The starting design was a nanobody that lay against a mostly helical face of its target, a DUF2250 domain-containing protein from Nanoarchaeota, using all three CDR loops and part of its framework. Every structure and outcome described here was computed, and none was measured in an experiment.

The target sequence: MKDEEIKLLAKLLSTDPDYLKIMEHLKIANVDYIKNINKYTKIDIDKIQKIILELLDLKIVEEVHLKTVKRTTARLKKQFQVRMHHTYYRLTNLGKLVYRYLRDSK

The starting nanobody: EVQLVESGGGLVQPGGSLTLSCAASGFTSILDLMAWYRQAPGKKRELVAYIFSDGEKNYMKSVKGRFTISRDNAKNSVYLQMNSLRAEDTAVYYCAAISGELNLLYWGQGTLVTVSS

Predicted structure:
């Protein structure tokens, strides 16, 4: 994507300050899940879900897929259960560039 | 005076098609980005698709494969061809544009699309 197009995409996202809030949190946290994003940003979970879906479709955010290894049911169940409760998200390289323009445009 | 005017909305049956148009007037240069948003009753406004002046485009997953965004730079117009319409596509559709020269985002007044039997 051309640099000028990244700036335009950032301008499009500037229409709602919650995009910046969520993307800034993900930049700081590196990776996070929706309930934790809600905890730190105070944005409604329903709105975070909507924004995350939009950012996924824009390739600004990506899902982080954790690989699990099954060895014993008790130990792997505990670890697997924690990971299966939450889908984790992070900024893509494009997302980091969009975030920079969005933050700098205030 | 700068304006974005949407047209083409209406009542259509599920599985049907509509073409939305948005004409931009009062701009002295090509609009760098044009987009379609929609707002369903009781919901927040959401992005549907966007297109840059060079023709690069993207779609939200909910409409990809059913909707086609296009533009005519000579007319400063953007279009949304909507096929295989579903009840969940019922919304007021808004045209949006960014003028890179002015670095401002502009909105149209909206056109209503109702998908119902």
């Amino acid at each position: 994507m051309k640099d000028e197009e990244i700036k335009l995409l950032a301008k499009l996202l500037s229409t709602d300050p919650d995009y910046l809030k969520i993307m800034e949190h993900l930049k700081i946290a590196n990776v996070d899940y929706i309930k934790n994003i809600n905890k730190y940003t105070k944005i409604d979970i329903d709105k975070i879900q909507k924004i995350i879906l939009e950012l996924l479709d824009l390739k600004i955010v990506e899902e982080v897929h954790l690989k699990t290894v099954k060895r014993t049911t008790a130990r792997l169940k505990k670890q697997f259960q924690v990971r299966m409760h939450h889908t984790y998200y992070r900024l893509t390289n494009l997302g980091k560039l969009v975030y920079r323009y969005l933050r700098d445009s205030k | 005076e700068v304006q974005l005017v949407e047209s083409g909305g209406g009542l259509v049956q599920p599985g049907g098609s509509l073409t939305l148009s948005c004409a931009a007037s009062g701009f002295t240069s090509i609009l760098d980005l044009m987009a379609w948003y929609r707002q369903a009753p009781g919901k927040k406004r959401e992005l549907v698709a966007y297109i840059f002046s060079d023709g690069e485009k993207n779609y939200m997953k909910s409409v990809k494969g059913r909707f086609t965004i296009s533009r005519d730079n000579a007319k400063n117009s953007v279009y949304l061809q909507m096929n295989s319409l579903r009840a969940e596509d019922t919304a007021v559709y808004y045209c949006a544009a960014i003028s890179g020269e002015l670095n401002l985002l502009y909105w149209g007044q909206g056109t209503l699309v109702t998908v119902s039997s």

Residues are numbered sequentially along each chain, without an antibody scheme. The target offered a hydrophobic patch of Leu8, Leu9, Leu12 and Leu58, which the binder covered with Asp32, Leu33, Tyr37, Leu47, Tyr50, Phe52 and Ile98. Around it lay charged and polar target residues, including Glu5, Lys11, Thr15 and Asp57. Each step made one substitution in the best design so far.

The first step was F52R, in CDR2, where the binder's phenylalanine had rested against target Glu5 and Leu8. The modelled interaction got much weaker. No reliable pose emerged, so the reason is an inference: arginine might have paired with Glu5, but was probably a poor replacement for a flat ring against Leu8.

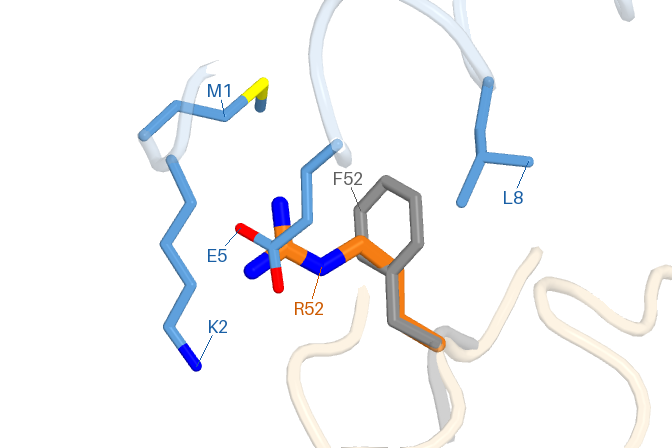
F52R is laid onto the earlier design's pose, with the old side chain in gray, the new one in orange, and target Met1, Lys2, Glu5 and Leu8 in blue. Each close-up shows one of several predicted models, with close polar atoms joined by dashes; the text goes by what most predictions agree on, which may be fewer bonds.

Next came N103E, in CDR3, where the asparagine had a backbone hydrogen bond with target Lys11. The substitution was predicted to be harmless but no improvement, and was not kept. The glutamate hardly reached Lys11. Elsewhere, binder Glu46 gained a salt bridge to target Lys50 and binder Tyr50 met target Leu12, while binder Asn58 lost its hydrogen bond to target Asp57. These shifts may have cancelled out.

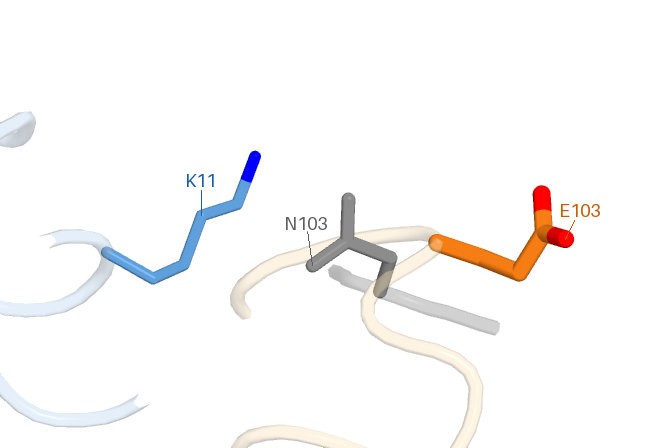
N103E is shown beside target Lys11.

I98Y changed a CDR3 isoleucine that sat among target Leu8, Lys11 and Leu12. The variant scored far below the starting design and could not be placed with confidence. A tyrosine ring was probably too bulky for that space.

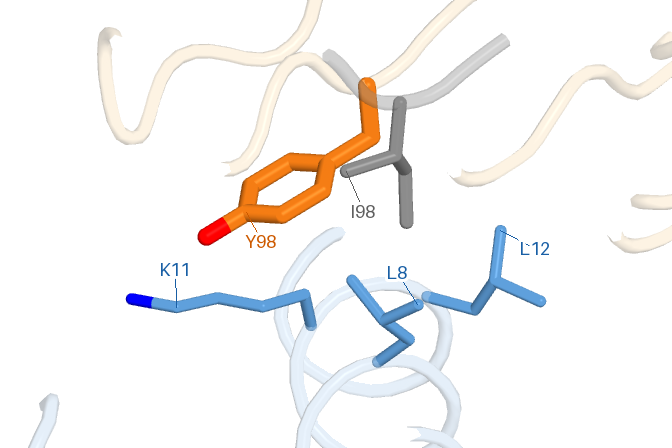
I98Y is shown with target Leu8, Lys11 and Leu12.

In CDR2, Y50R replaced a tyrosine that lay across target Leu9 and Leu58. The result was expected to be a much weaker binder. Its pose was uncertain, but putting a charge against leucines, where an aromatic ring had been, was a likely cost.

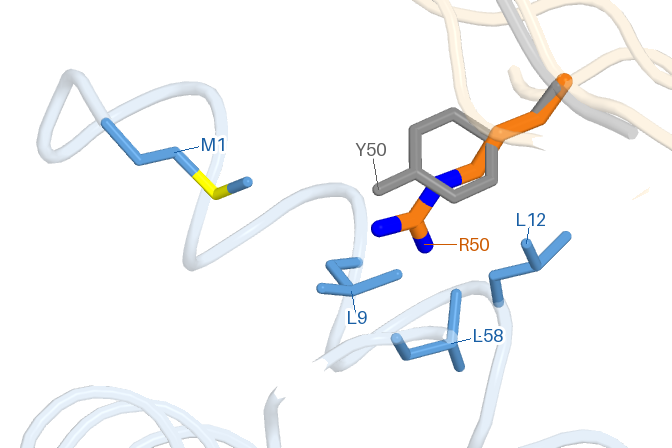
Y50R is laid onto the earlier pose near target Met1, Leu9, Leu12 and Leu58.

With I98F, the isoleucine touching target Leu8, Lys11 and Leu12 became phenylalanine. This was predicted to be very harmful, and it left no dependable pose. Since phenylalanine lacks tyrosine's hydroxyl, the ring itself looked like the shared problem.

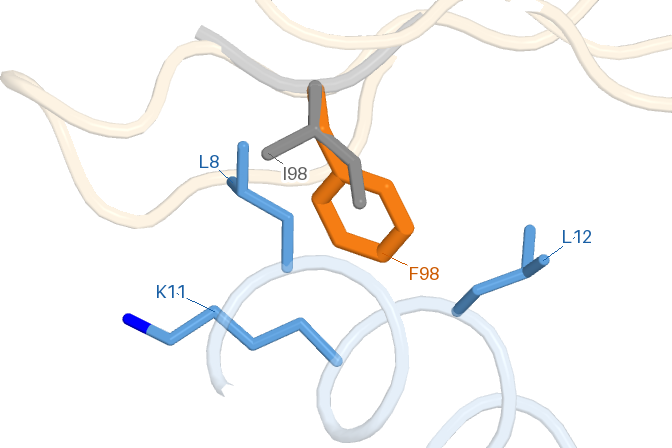
I98F is shown with target Leu8, Lys11 and Leu12.

The following step, D32I, was in CDR1, where the aspartate leaned on target Leu8. The modelled interaction became far weaker, with no convincing placement. The contacts did not explain this, since a hydrophobic residue would ordinarily suit a leucine neighbour.

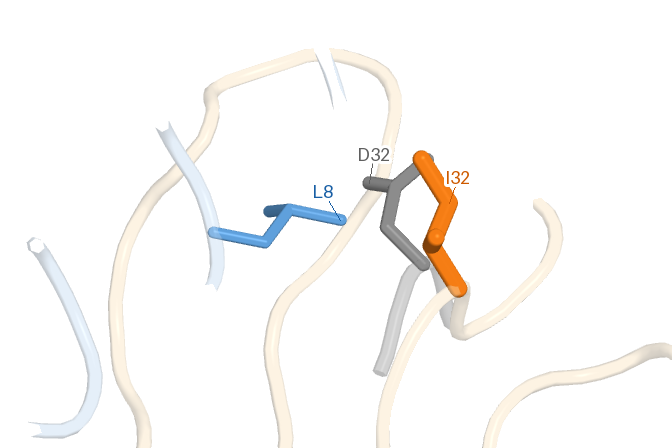
D32I is shown next to target Leu8.

D32Y exchanged the same aspartate, beside target Leu8, for tyrosine. It scored far below the starting design, and its pose was unresolved. With both an aliphatic and an aromatic replacement faring badly, aspartate's small size or charge may have mattered, perhaps to the shape of the loop.

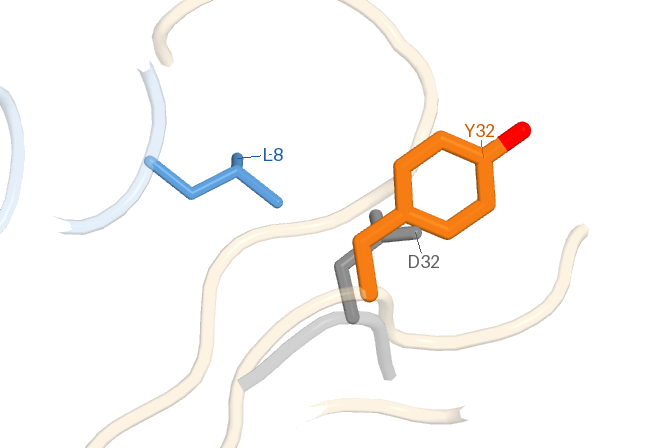
D32Y is shown next to target Leu8.

One position along, L33I altered a binder leucine in contact with target Leu8 and Leu12. The variant was expected to bind much more weakly, and no trustworthy complex emerged. Isoleucine is the same size as leucine but branches closer to the backbone, which suggested that exact shape mattered here.

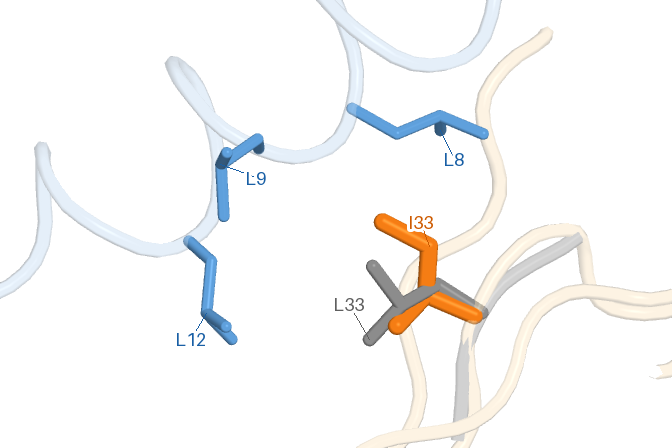
L33I is laid onto the earlier pose beside target Leu8, Leu9 and Leu12.

Then came I98V, which took one carbon from the side chain facing target Leu8, Lys11 and Leu12. The modelled interaction got stronger, and this became the best design so far. Valine kept those neighbours, while binder Ala35 now reached target Leu12 and binder Trp107 reached target Thr15. A smaller residue probably let the surfaces settle closer, which would also fit the poor results with rings.

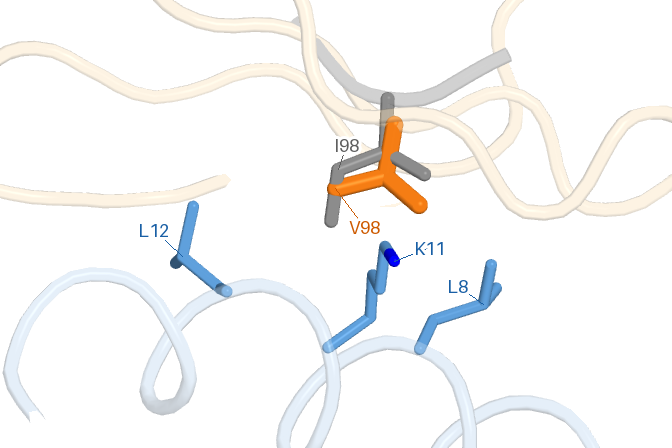
I98V is shown with target Leu8, Lys11 and Leu12.

On that background, N103D replaced the asparagine that touched target Lys11 and shared a backbone hydrogen bond with it. The variant scored about level with the best design so far and was set aside. Aspartate kept both contacts and added a salt bridge to Lys11, whose value may have been offset by the cost of drawing the charges out of water.

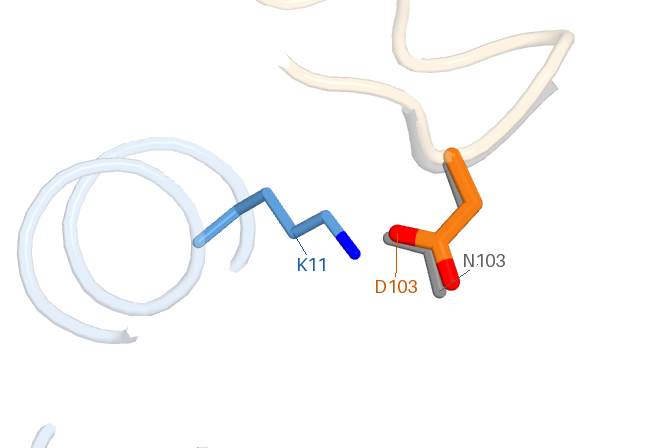
N103D is shown beside target Lys11.

N58R changed a CDR2 asparagine that was hydrogen-bonded to the backbone of target Asp57. The substitution was predicted to be very harmful. Arginine found no consistent partner on the target, so the hydrogen bond had apparently been given up for a long, charged side chain that offered nothing in return.

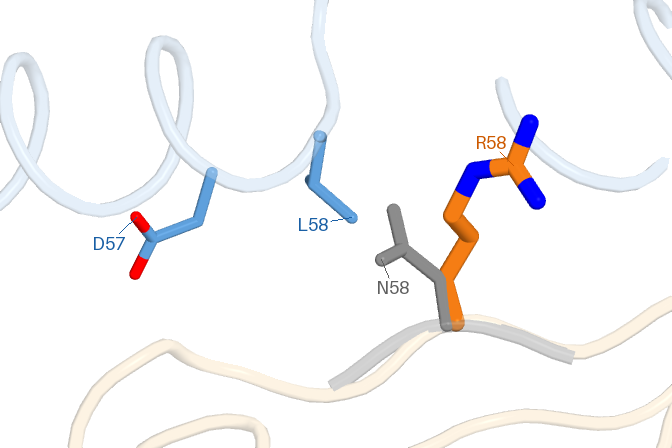
N58R is shown with target Asp57 and Leu58.

At the edge of CDR1, A35V enlarged the alanine that touched target Leu12. The modelled interaction got weaker. The new valine still met Leu12, but binder Val98 lost that contact and binder Trp107 left target Thr15. The added bulk seemed to prop the surfaces apart, outweighing any relief from binder Glu46 no longer lying near target Glu54.

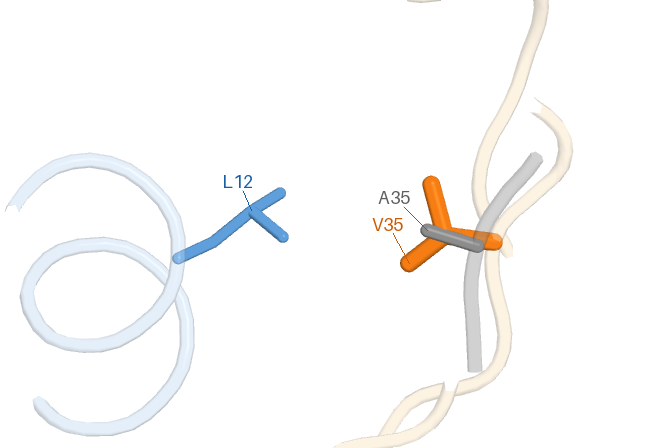
A35V is shown against target Leu12.

Y50R was then made in the design carrying Val98, again replacing the ring that covered target Leu9 and Leu58. It scored far below the best design so far and gave no reliable pose. The same result on both backgrounds strengthened the inference that these leucines favored an uncharged partner.

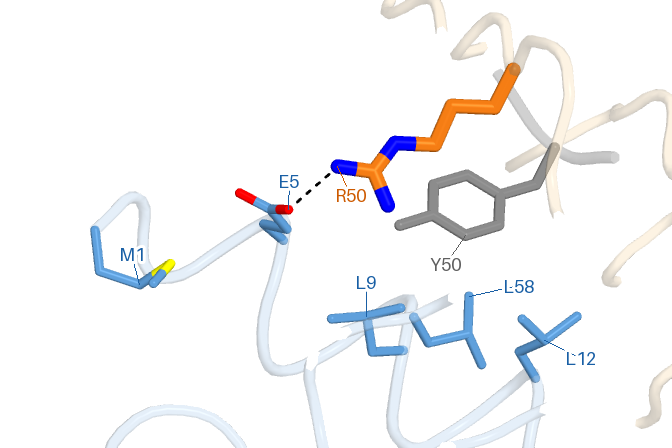
Y50R is shown with target Met1, Glu5, Leu9, Leu12 and Leu58.

The next step, N58L, put leucine in place of the asparagine bonded to the backbone of target Asp57. This variant was expected to be a stronger binder and was carried forward. The hydrogen bond was gone, but the binder's new Leu58 nestled against the target's own Leu58. Unlike arginine, leucine probably repaid the loss by extending the hydrophobic contact.

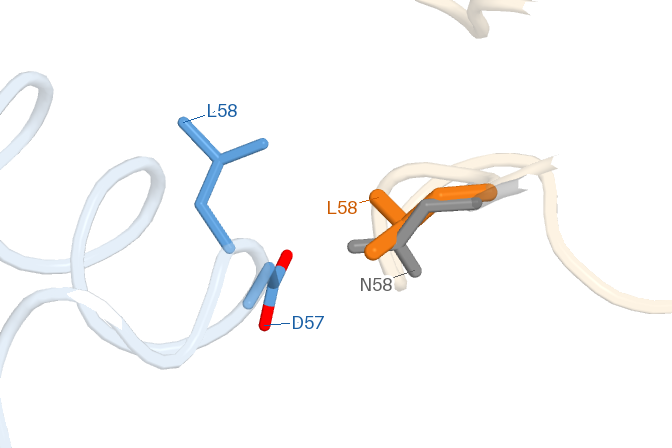
N58L is shown with target Asp57 and Leu58.

With both I98V and N58L in place, N103D was repeated on the asparagine that still touched target Lys11 and held the backbone hydrogen bond. The modelled interaction was essentially unchanged, so asparagine stayed. Aspartate kept the hydrogen bond and formed a salt bridge with Lys11, while binder Lys44 traded its closeness to target Lys47 for a salt bridge with target Glu54. Evidently, new charge pairs did not guarantee a predicted gain.

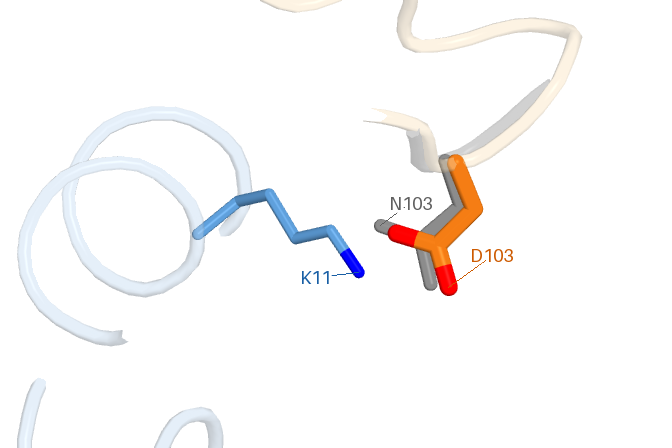
N103D is shown with target Lys11.

V98F swapped the binder valine lying among target Leu8, Lys11 and Leu12 for phenylalanine. The variant fell far below the best design so far, with no credible placement. As before, the site appeared to lack room for a ring.

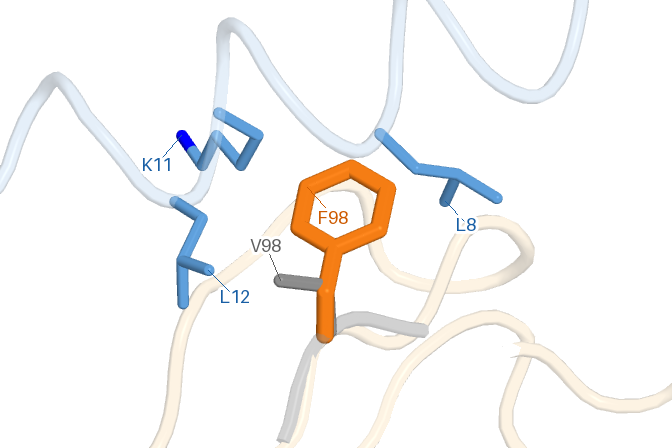
V98F is laid onto the earlier pose among target Leu8, Lys11 and Leu12.

Further along CDR3, L105Y replaced a leucine resting on target Thr15. The change was predicted to be very harmful. The complex was too uncertain for new contacts to be read, though the larger, stiffer tyrosine may not have fitted against the helix.

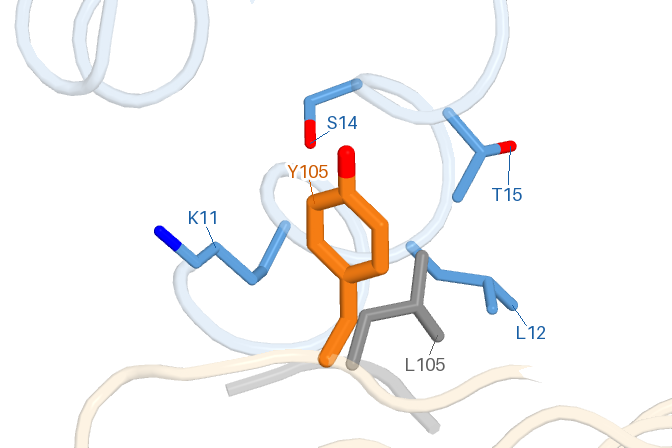
L105Y is shown with target Lys11, Leu12, Ser14 and Thr15.

L105N turned the same leucine, on target Thr15, into asparagine. This was expected to be a far weaker binder, and it had no well-defined pose. Bulk could not explain both results, so the position probably favored leucine's combination of moderate size and nonpolar surface.

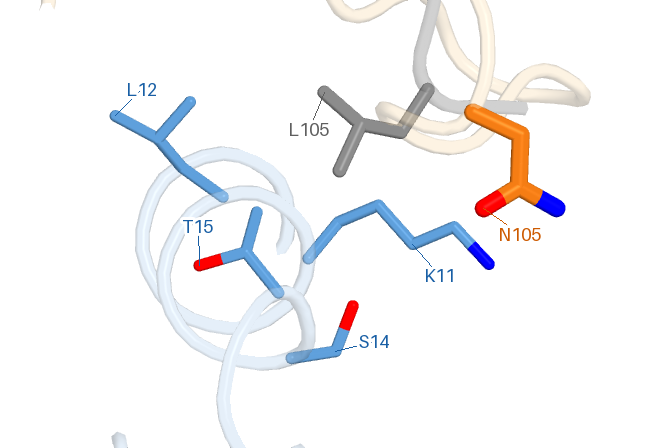
L105N is laid onto the earlier pose near target Lys11, Leu12, Ser14 and Thr15.

In CDR2, E56K reversed the charge of a glutamate that only grazed target Glu5. The substitution was predicted to be helpful and was kept. The new lysine formed a salt bridge with Glu5. Elsewhere, binder Lys44 gained a hydrogen bond to target Tyr19, a contact with target Ile51 and a salt bridge with target Glu54, and its charge no longer sat close to that of target Lys47. Binder Asp54 lost its salt bridge to target Lys2. Giving Glu5 an opposite charge plausibly helped, although the other shifts may have contributed.

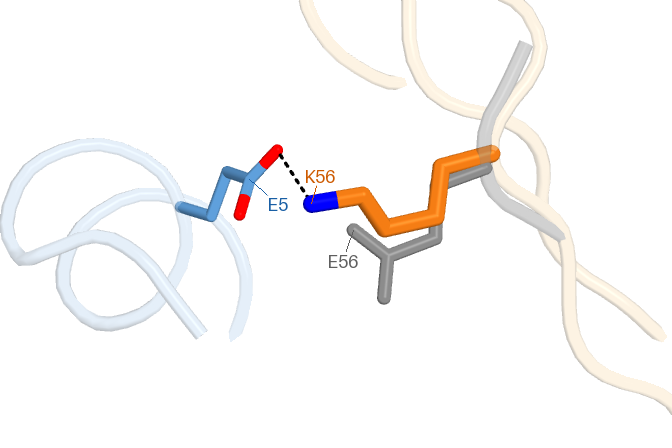
E56K is shown beside target Glu5.

The best design overall carried E56K, N58L and I98V. It had a confidently modelled interface and was expected to be a much stronger binder than the starting nanobody.

Its sequence: EVQLVESGGGLVQPGGSLTLSCAASGFTSILDLMAWYRQAPGKKRELVAYIFSDGKKLYMKSVKGRFTISRDNAKNSVYLQMNSLRAEDTAVYYCAAVSGELNLLYWGQGTLVTVSS

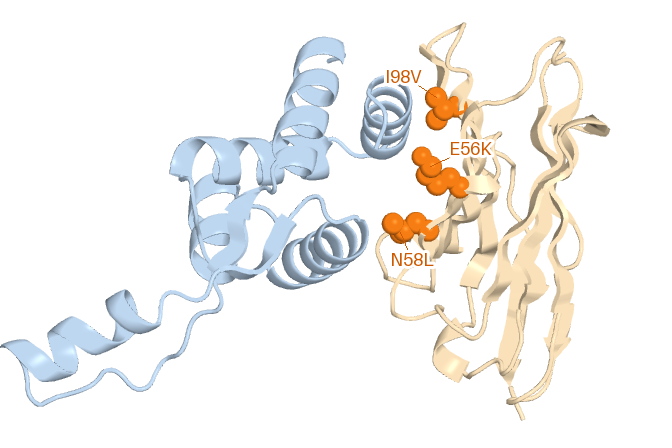
The whole final complex is shown with the target in pale blue, the binder in pale orange, and the side chains that differ from the start as orange spheres.

Taken together, the predictions favored a closely fitted, largely nonpolar cover for target Leu8, Leu9, Leu12 and Leu58. On the binder, that meant aromatic rings at 50 and 52, leucines at 33 and 58, and small side chains at 35 and 98, where alanine and valine did best. Beside that patch, they favored keeping binder Leu105 against target Thr15, and keeping binder Asp32, for reasons the contacts left unclear. At the rim, they favored a positive charge at binder position 56, facing target Glu5, and were indifferent to a negative one at binder position 103.

The binder changes they disfavored were arginine at 50, 52 or 58, rings at 98, extra bulk at 35, a shifted branch at 33, larger hydrophobic residues at 32, and tyrosine or asparagine at 105. In these models, the target rewarded a snug fit over its leucines, and added bulk or an extra salt bridge was no assurance of improvement.